# Side-chain replacements in a minibinder against a Lactobacillus LpdD-like protein

The target, a Lactobacillus LpdD-like chaperone-like domain-containing protein (possibly one domain of it): MKKTLTVAKSFQLKADCLLNNQDLLVNLTGGNIPHIGGVVTFDQKTKEETVVKFASHDGRLHKDIFLAQRLAEKIEKKLPGNLVINAGVHIDGISKEQIDDSFVMTDEIAKKILVWVQEETANFKDPTYTTHLKRDVSGKLI

The starting design, a helical minibinder of 77 residues: SREKLLKRFKEYAKKHNLKLTEEETEEMLDAFKQKHKLLIEALEESQGSDEFIVSAAYSNMESYVMDLAAEQAAANQ

The predicted pose of the binder on its target:
Amino acid sequence: MKKTLTVAKSFQLKADCLLNNQDLLVNLTGGNIPHIGGVVTFDQKTKEETVVKFASHDGRLHKDIFLAQRLAEKIEKKLPGNLVINAGVHIDGISKEQIDDSFVMTDEIAKKILVWVQEETANFKDPTYTTHLKRDVSGKLI
Amino acid sequence: SREKLLKRFKEYAKKHNLKLTEEETEEMLDAFKQKHKLLIEALEESQGSDEFIVSAAYSNMESYVMDLAAEQAAANQ
């Protein structure tokens, strides 16, 4: 299942989502040069979050990783499966307003993701065991 | 600096009606720093000169305080 989610304030933030059964892949992009800036993973079984950093051309940390971590923080414990997030958000000469909006928009994207994943996985939440008709030694339903 | 982080944490706690003792405030700030270790390390490395990193640190701190305030309010209901 695929979904594209967008939020716009002082710029546009886009989440291209791929739901593989219960596991979620998110490509979070914004600004004028989408890329692979930082990757965050979450293992739903172990509850371990992992961060993968990519070198920038100037040797500084890709700050996109902090948007990926923020998105993961908002959704990872509420998802049915594993999570992989790439963040590739780049705005030349980013303003203070755009910086602050990036966090607000990331939180809005998180809400939209959770709504969509819940809709797509609602059928997987049927009881895996229906209440078996239980009978006592007299055959009466209990 | 720890002093600046502590001052901002107290401002957010007041803003969001989070009631903590001084000792609890120090403990919660340390928990916040551990939870956001990578970001705090980036903040310290840049010595507060990177506007994105500073904004990220304080935005995450406010979110952290809001979550604590919501938990405290729920426990009092």

The site is largely helical, with the target's hydrophobic Phe66, Ile99 and Phe103 set among its charged Lys63, Arg70, Glu73, Lys74 and Lys96. The binder meets it mainly through helices 3 and 4 and the loop between them. All structures and binding effects described here are computed, and none is an experimental measurement.

Each trial is compared with the parent sequence, meaning the best design so far, and a replacement is carried forward only where stated.

## Trial 1: E51Y

What happens when binder Glu51, in helix 4, becomes tyrosine?

Predicted binding is about the same. Tyrosine keeps the contacts with target Lys96 and Ile99 and also touches and hydrogen-bonds to target Asp100, but the added bond brings no evident benefit.

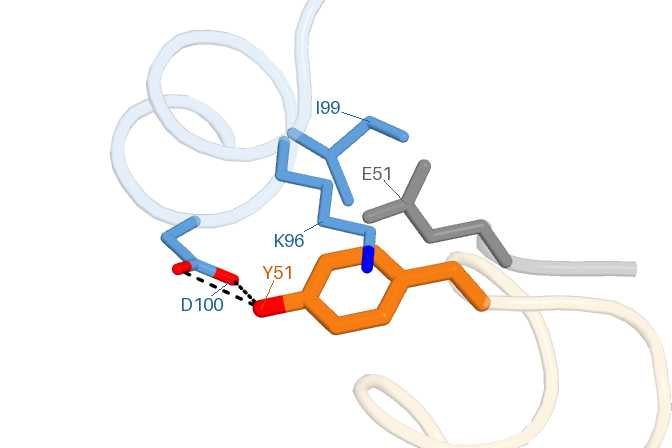
E51Y with target Lys96, Ile99 and Asp100, showing the old side chain in gray, the new one in orange and target residues in blue. Only one of the repeated predictions is pictured each time, with dashes for its possible hydrogen bonds; the text counts only contacts that most of the models share.

## Trial 2: M28E

How does glutamate compare with methionine at binder position 28, in helix 2?

The predicted effect is neutral. Neither side chain makes lasting contact with the target, which may be why a charge is tolerated here.

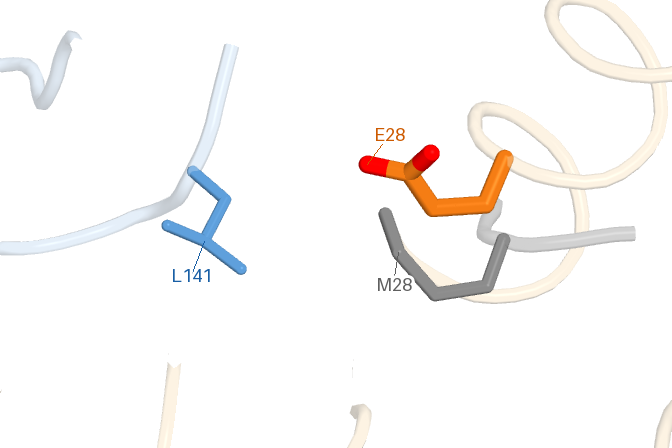
M28E with target Leu141.

## Trial 3: L38Y

Does tyrosine in place of binder Leu38, in helix 3, help or hurt?

It is expected to hurt. Leucine rests against target Phe66, whereas tyrosine lies against target Val51 and Lys53. The larger, more polar side chain seems to trade away a useful hydrophobic contact.

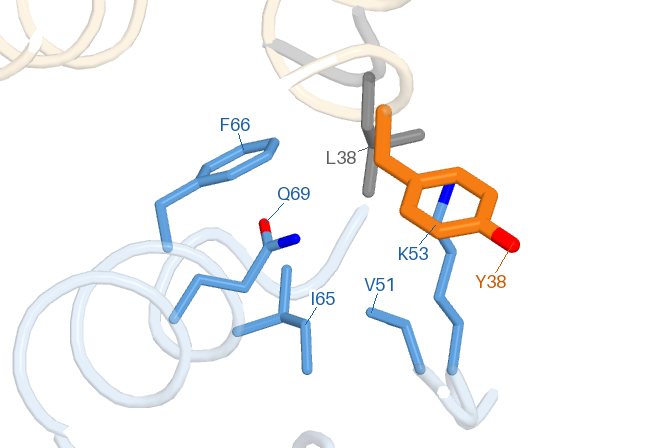
L38Y with target Val51, Lys53, Ile65, Phe66 and Gln69.

## Trial 4: K35R

What follows from exchanging binder Lys35, in helix 2, for arginine?

Predicted binding hardly moves. Arginine preserves the salt bridge to target Glu73 and leans against that residue, but it also brings positive charge near target Lys77. These effects may cancel.

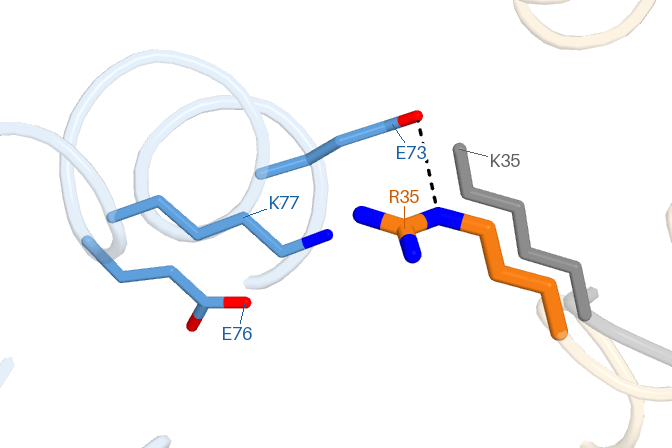
K35R with target Glu73, Glu76 and Lys77.

## Trial 5: I53Y

How does the design fare with tyrosine replacing binder Ile53, in helix 4?

It is a better predicted binder, and I53Y joins the parent sequence. Both side chains contact target Lys63 and Phe66, but a flat aromatic ring plausibly fits better against a lysine's hydrocarbon stem and another ring. The gain comes even though binder Ala42 loses contact with target Phe66, binder Phe52 leaves target Leu67, and binder Asp67 now sits near the similarly charged target Glu73.

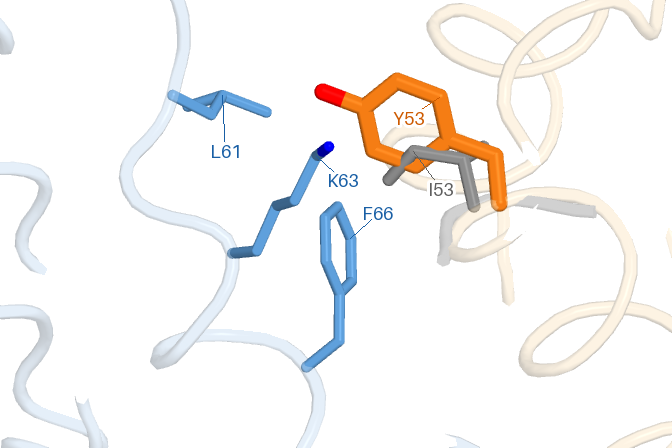
I53Y with target Leu61, Lys63 and Phe66.

## Trial 6: K35R

With Tyr53 in the binder, what does arginine at position 35 do?

Again, no appreciable change is predicted. Lysine and arginine each form the salt bridge to target Glu73, suggesting that either positive side chain serves.

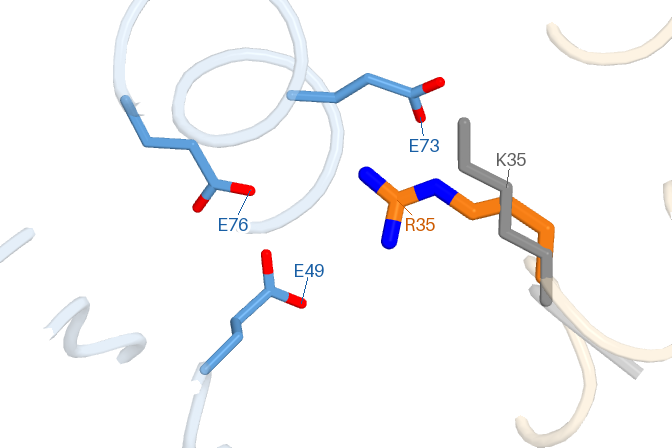
K35R with target Glu49, Glu73 and Glu76.

## Trial 7: A56L

What is the effect of enlarging binder Ala56, in helix 4, to leucine?

The predicted effect is strongly negative. Alanine sits against target Phe103, and leucine reaches target Phe66 as well. Although the chemistry matches, the space by these rings may fit little more than a methyl group, so the extra contact could reflect crowding.

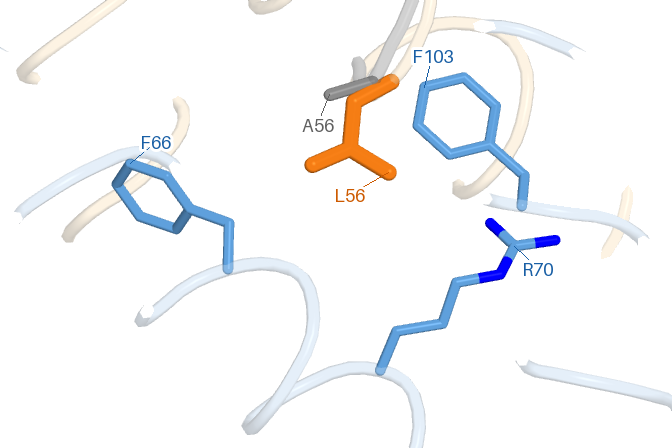
A56L with target Phe66, Arg70 and Phe103.

## Trial 8: N60F

How does phenylalanine do in place of binder Asn60, in helix 4?

The result is a poorer predicted binder. Asparagine hydrogen-bonds to target Arg70, while the ring can only lie against target Gln69, Arg70 and Glu73. Binder Ser59 and Ser63 gain hydrogen bonds to that arginine, apparently too little to make up for a hydrophobic group on a polar patch.

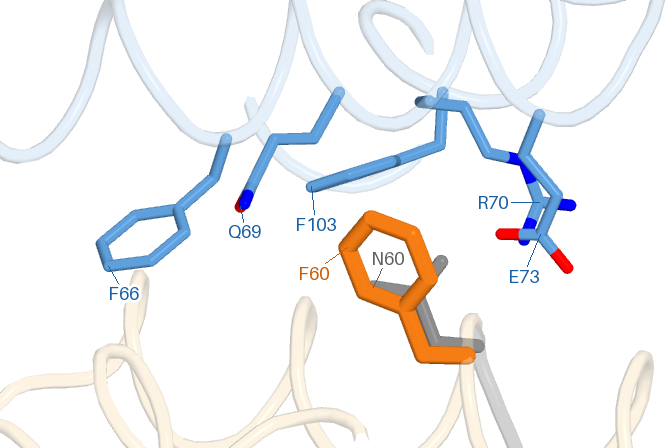
N60F with target Phe66, Gln69, Arg70, Glu73 and Phe103.

## Trial 9: E51Q

What if binder Glu51 becomes its amide counterpart, glutamine?

This is expected to help, and E51Q is carried forward alongside I53Y. Contacts with target Lys96 and Ile99 are unchanged, so they do not explain the gain. Removing a negative charge near target Asp100 might contribute, but tyrosine also removed it, on the earlier parent sequence, without benefit.

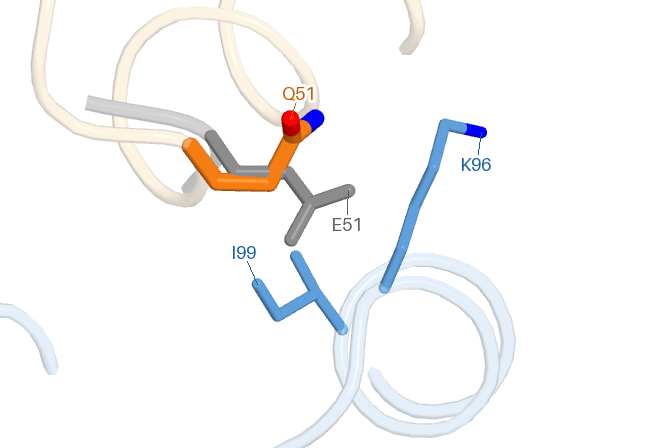
E51Q with target Lys96 and Ile99.

## Trial 10: S63D

Does aspartate suit binder position 63, a serine in helix 4?

Its predicted effect is negative. Serine's hydrogen bond to target Lys74 gives way to salt bridges with target Arg70 and Lys74, but the new charge also lies near target Asp107. Repulsion there, or the cost of stripping water from a carboxylate, may outweigh the attraction.

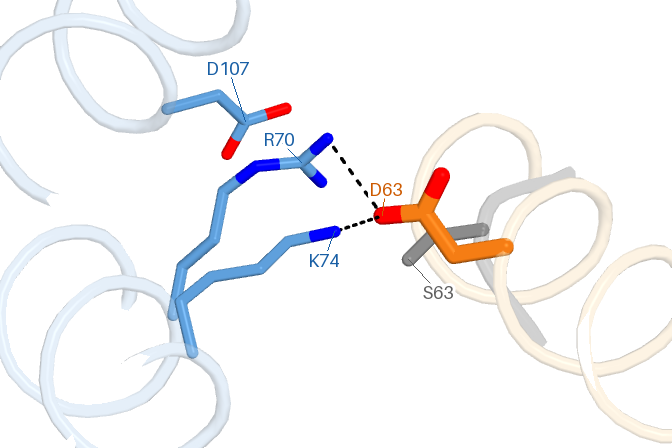
S63D with target Arg70, Lys74 and Asp107.

## Trial 11: A56L

How does leucine at position 56 fare now that the binder carries Gln51?

It again gives a far poorer predicted binder. As before, leucine touches target Phe66 in addition to alanine's partner, target Phe103. The repeat supports the idea that room is limited here.

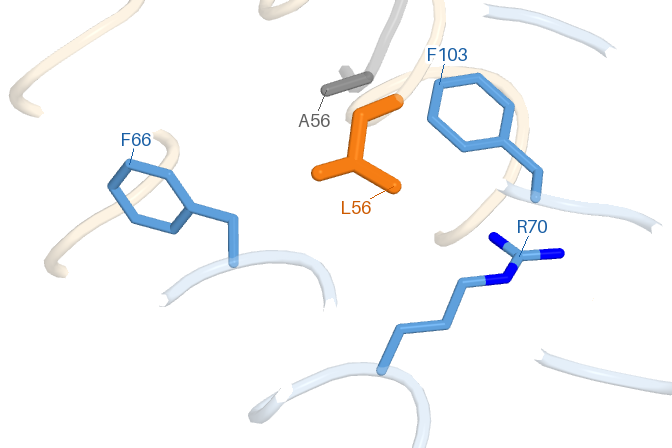
A56L with target Phe66, Arg70 and Phe103.

## Trial 12: Y53I

What comes of returning binder Tyr53 to isoleucine?

The reversal is expected to hurt. Target Lys63 and Phe66 remain the partners, so tyrosine's advantage probably lies in how well it covers them. That advantage holds with either glutamate or glutamine at binder position 51.

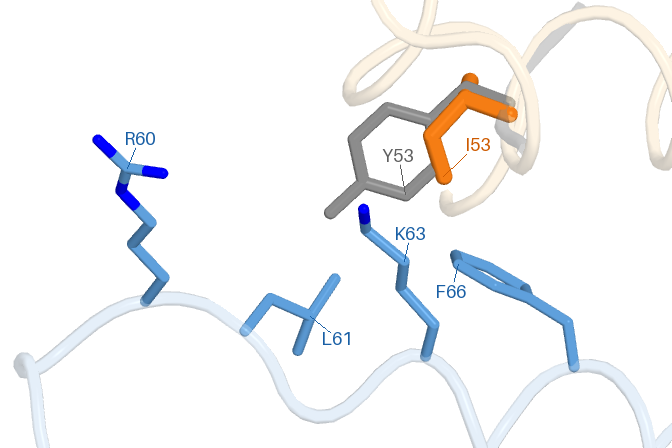
Y53I with target Arg60, Leu61, Lys63 and Phe66.

## Trial 13: E3A

What does shortening binder Glu3, in helix 1, to alanine do?

It leaves predicted binding essentially unchanged. Neither residue engages the target steadily, and binder Leu38 loses touch with target Leu61 at no apparent cost.

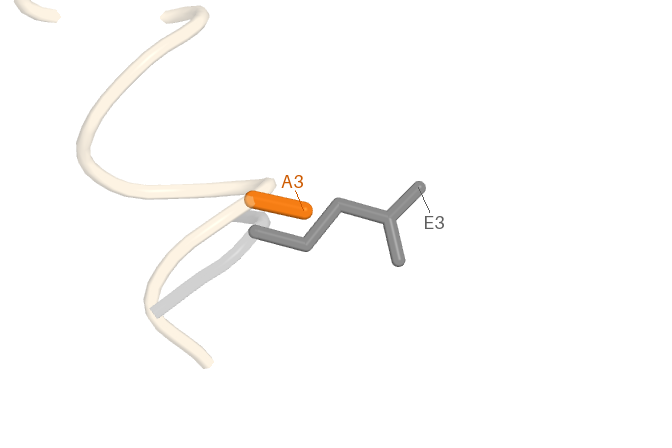
E3A, with no target residue near enough to be drawn.

## Trial 14: L39F

How does phenylalanine compare with leucine at binder position 39, in helix 3?

It makes a much poorer predicted binder. Both residues contact target Phe66, so the contacts alone give no explanation. Perhaps the rigid ring is the wrong shape for the space that leucine fills.

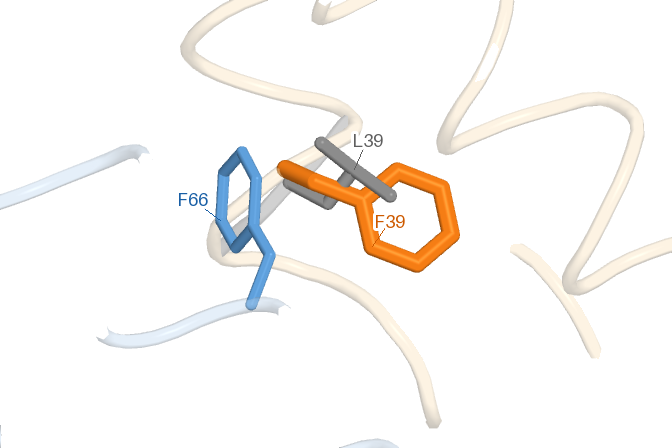
L39F with target Phe66.

## Trial 15: S55W

What happens with tryptophan in place of binder Ser55, in helix 4?

A large negative effect is predicted. Serine only grazes target Lys96, Ile99 and Asp100, while tryptophan presses against the first two. Meanwhile binder Gln51 loses target Lys96 and binder Phe52 loses target Phe103, suggesting that the bulky ring displaces its neighbors.

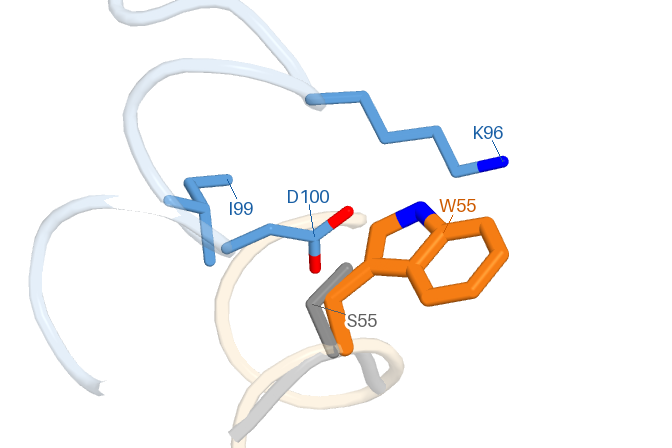
S55W with target Lys96, Ile99 and Asp100.

## Trial 16: D67N

Does changing binder Asp67, in helix 4, to asparagine help or hurt?

It is expected to hurt badly. A close approach of like charges becomes a hydrogen bond to target Glu73, which looks favorable, and binder Leu38 shifts from target Leu61 to target Val51. These contacts do not account for so large a loss.

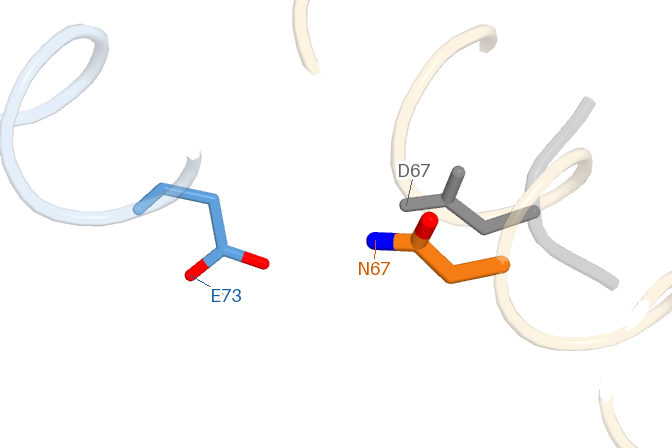
D67N with target Glu73.

## Trial 17: D50N

What does the same replacement do at binder Asp50, in the loop before helix 4?

The design becomes a far poorer predicted binder. Aspartate forms salt bridges with target Arg60 and Lys63, whereas asparagine finds no stable partner. Binder Leu38 also loses target Lys53 and Leu61, and binder Tyr53 loses target Lys63, so the charge appears to anchor this whole region.

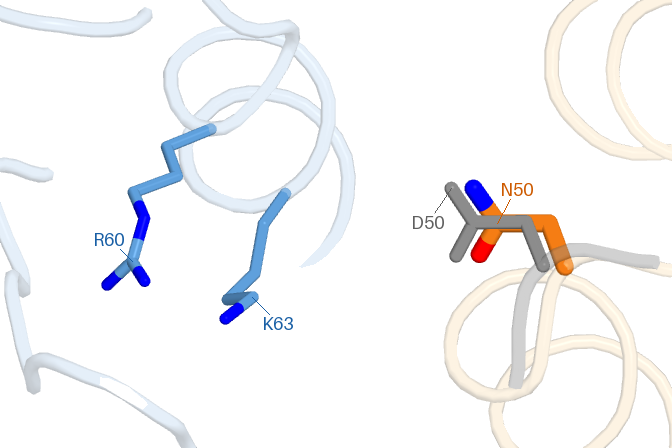
D50N with target Arg60 and Lys63.

## Trial 18: Y53Q

How does glutamine perform in place of binder Tyr53?

The predicted effect is sharply negative. Tyrosine lies against target Lys63 and Phe66, but glutamine merely brushes the latter. Binder Asp50 loses its salt bridge to target Lys63, and binder Leu38 leaves target Leu61 and Phe66. Taken with the isoleucine results, this suggests a need for nonpolar surface, best supplied among these residues by the ring.

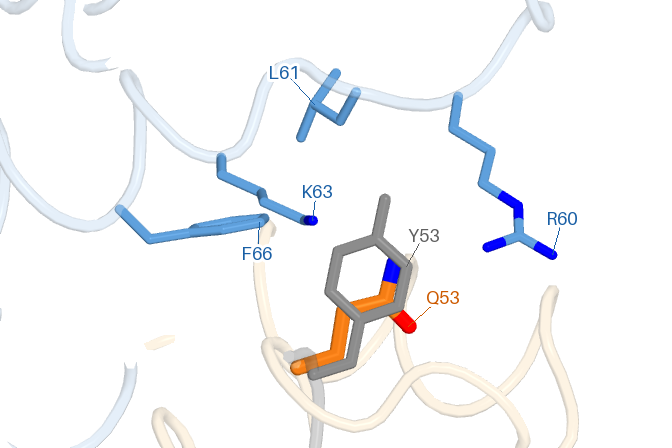
Y53Q with target Arg60, Leu61, Lys63 and Phe66.

## Trial 19: N60K

What results from putting lysine in place of binder Asn60?

This is expected to hurt greatly. The hydrogen bond to target Arg70 is replaced by a positive charge beside that arginine. Lysine does pair with target Glu73, but binder Lys35 loses its own bridge there, and binder Ser63 loses its bond to target Lys74. Repulsion and competition for a partner are the likely causes.

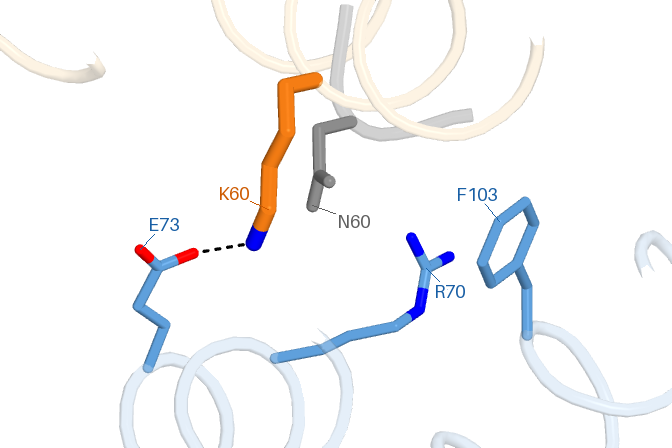
N60K with target Arg70, Glu73 and Phe103.

## The final design: E51Q+I53Y

The best design overall carries E51Q+I53Y: SREKLLKRFKEYAKKHNLKLTEEETEEMLDAFKQKHKLLIEALEESQGSDQFYVSAAYSNMESYVMDLAAEQAAANQ

It is a far better predicted binder than the starting design, and its interface is modelled with confidence.

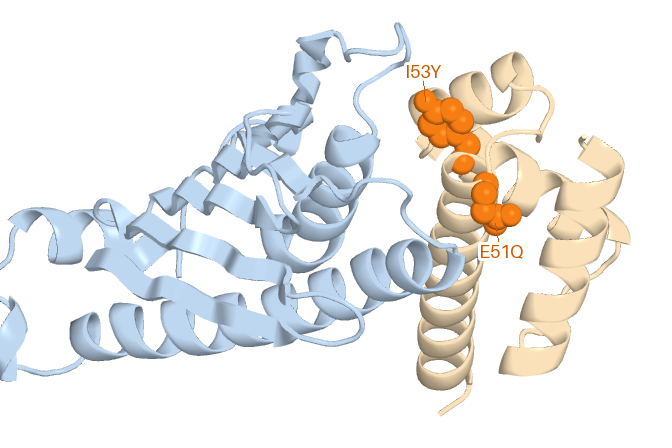
The final complex, with the target in pale blue, the binder in pale orange and the side chains changed by E51Q+I53Y as orange spheres.

## What this target wants from a binder

The predictions favor a closely fitted hydrophobic center, with binder Leu38, Leu39, Phe52, Tyr53 and Ala56 covering target Phe66, Ile99 and Phe103. In the binder, they prefer tyrosine to isoleucine or glutamine at position 53, leucine to the aromatics tried at 38 and 39, and small side chains at 55 and 56. Glutamine is favored at binder position 51, against target Lys96 and Ile99.

Around that center, the predictions favor a negative charge at binder position 50 for target Arg60 and Lys63, and accept lysine or arginine at binder position 35 for target Glu73. The binder's small, neutral Ser59, Asn60 and Ser63 supply hydrogen bonds to target Arg70 and Lys74. Binder Phe52 and Ser59 are never varied, so their roles rest on modelled contacts alone.

The changes to avoid in the binder, as predicted, are extra bulk at 38, 39, 55 or 56, a hydrophobic ring or positive charge at 60, aspartate at 63, and neutralizing Asp50 or Asp67, even though the latter sits near a like charge.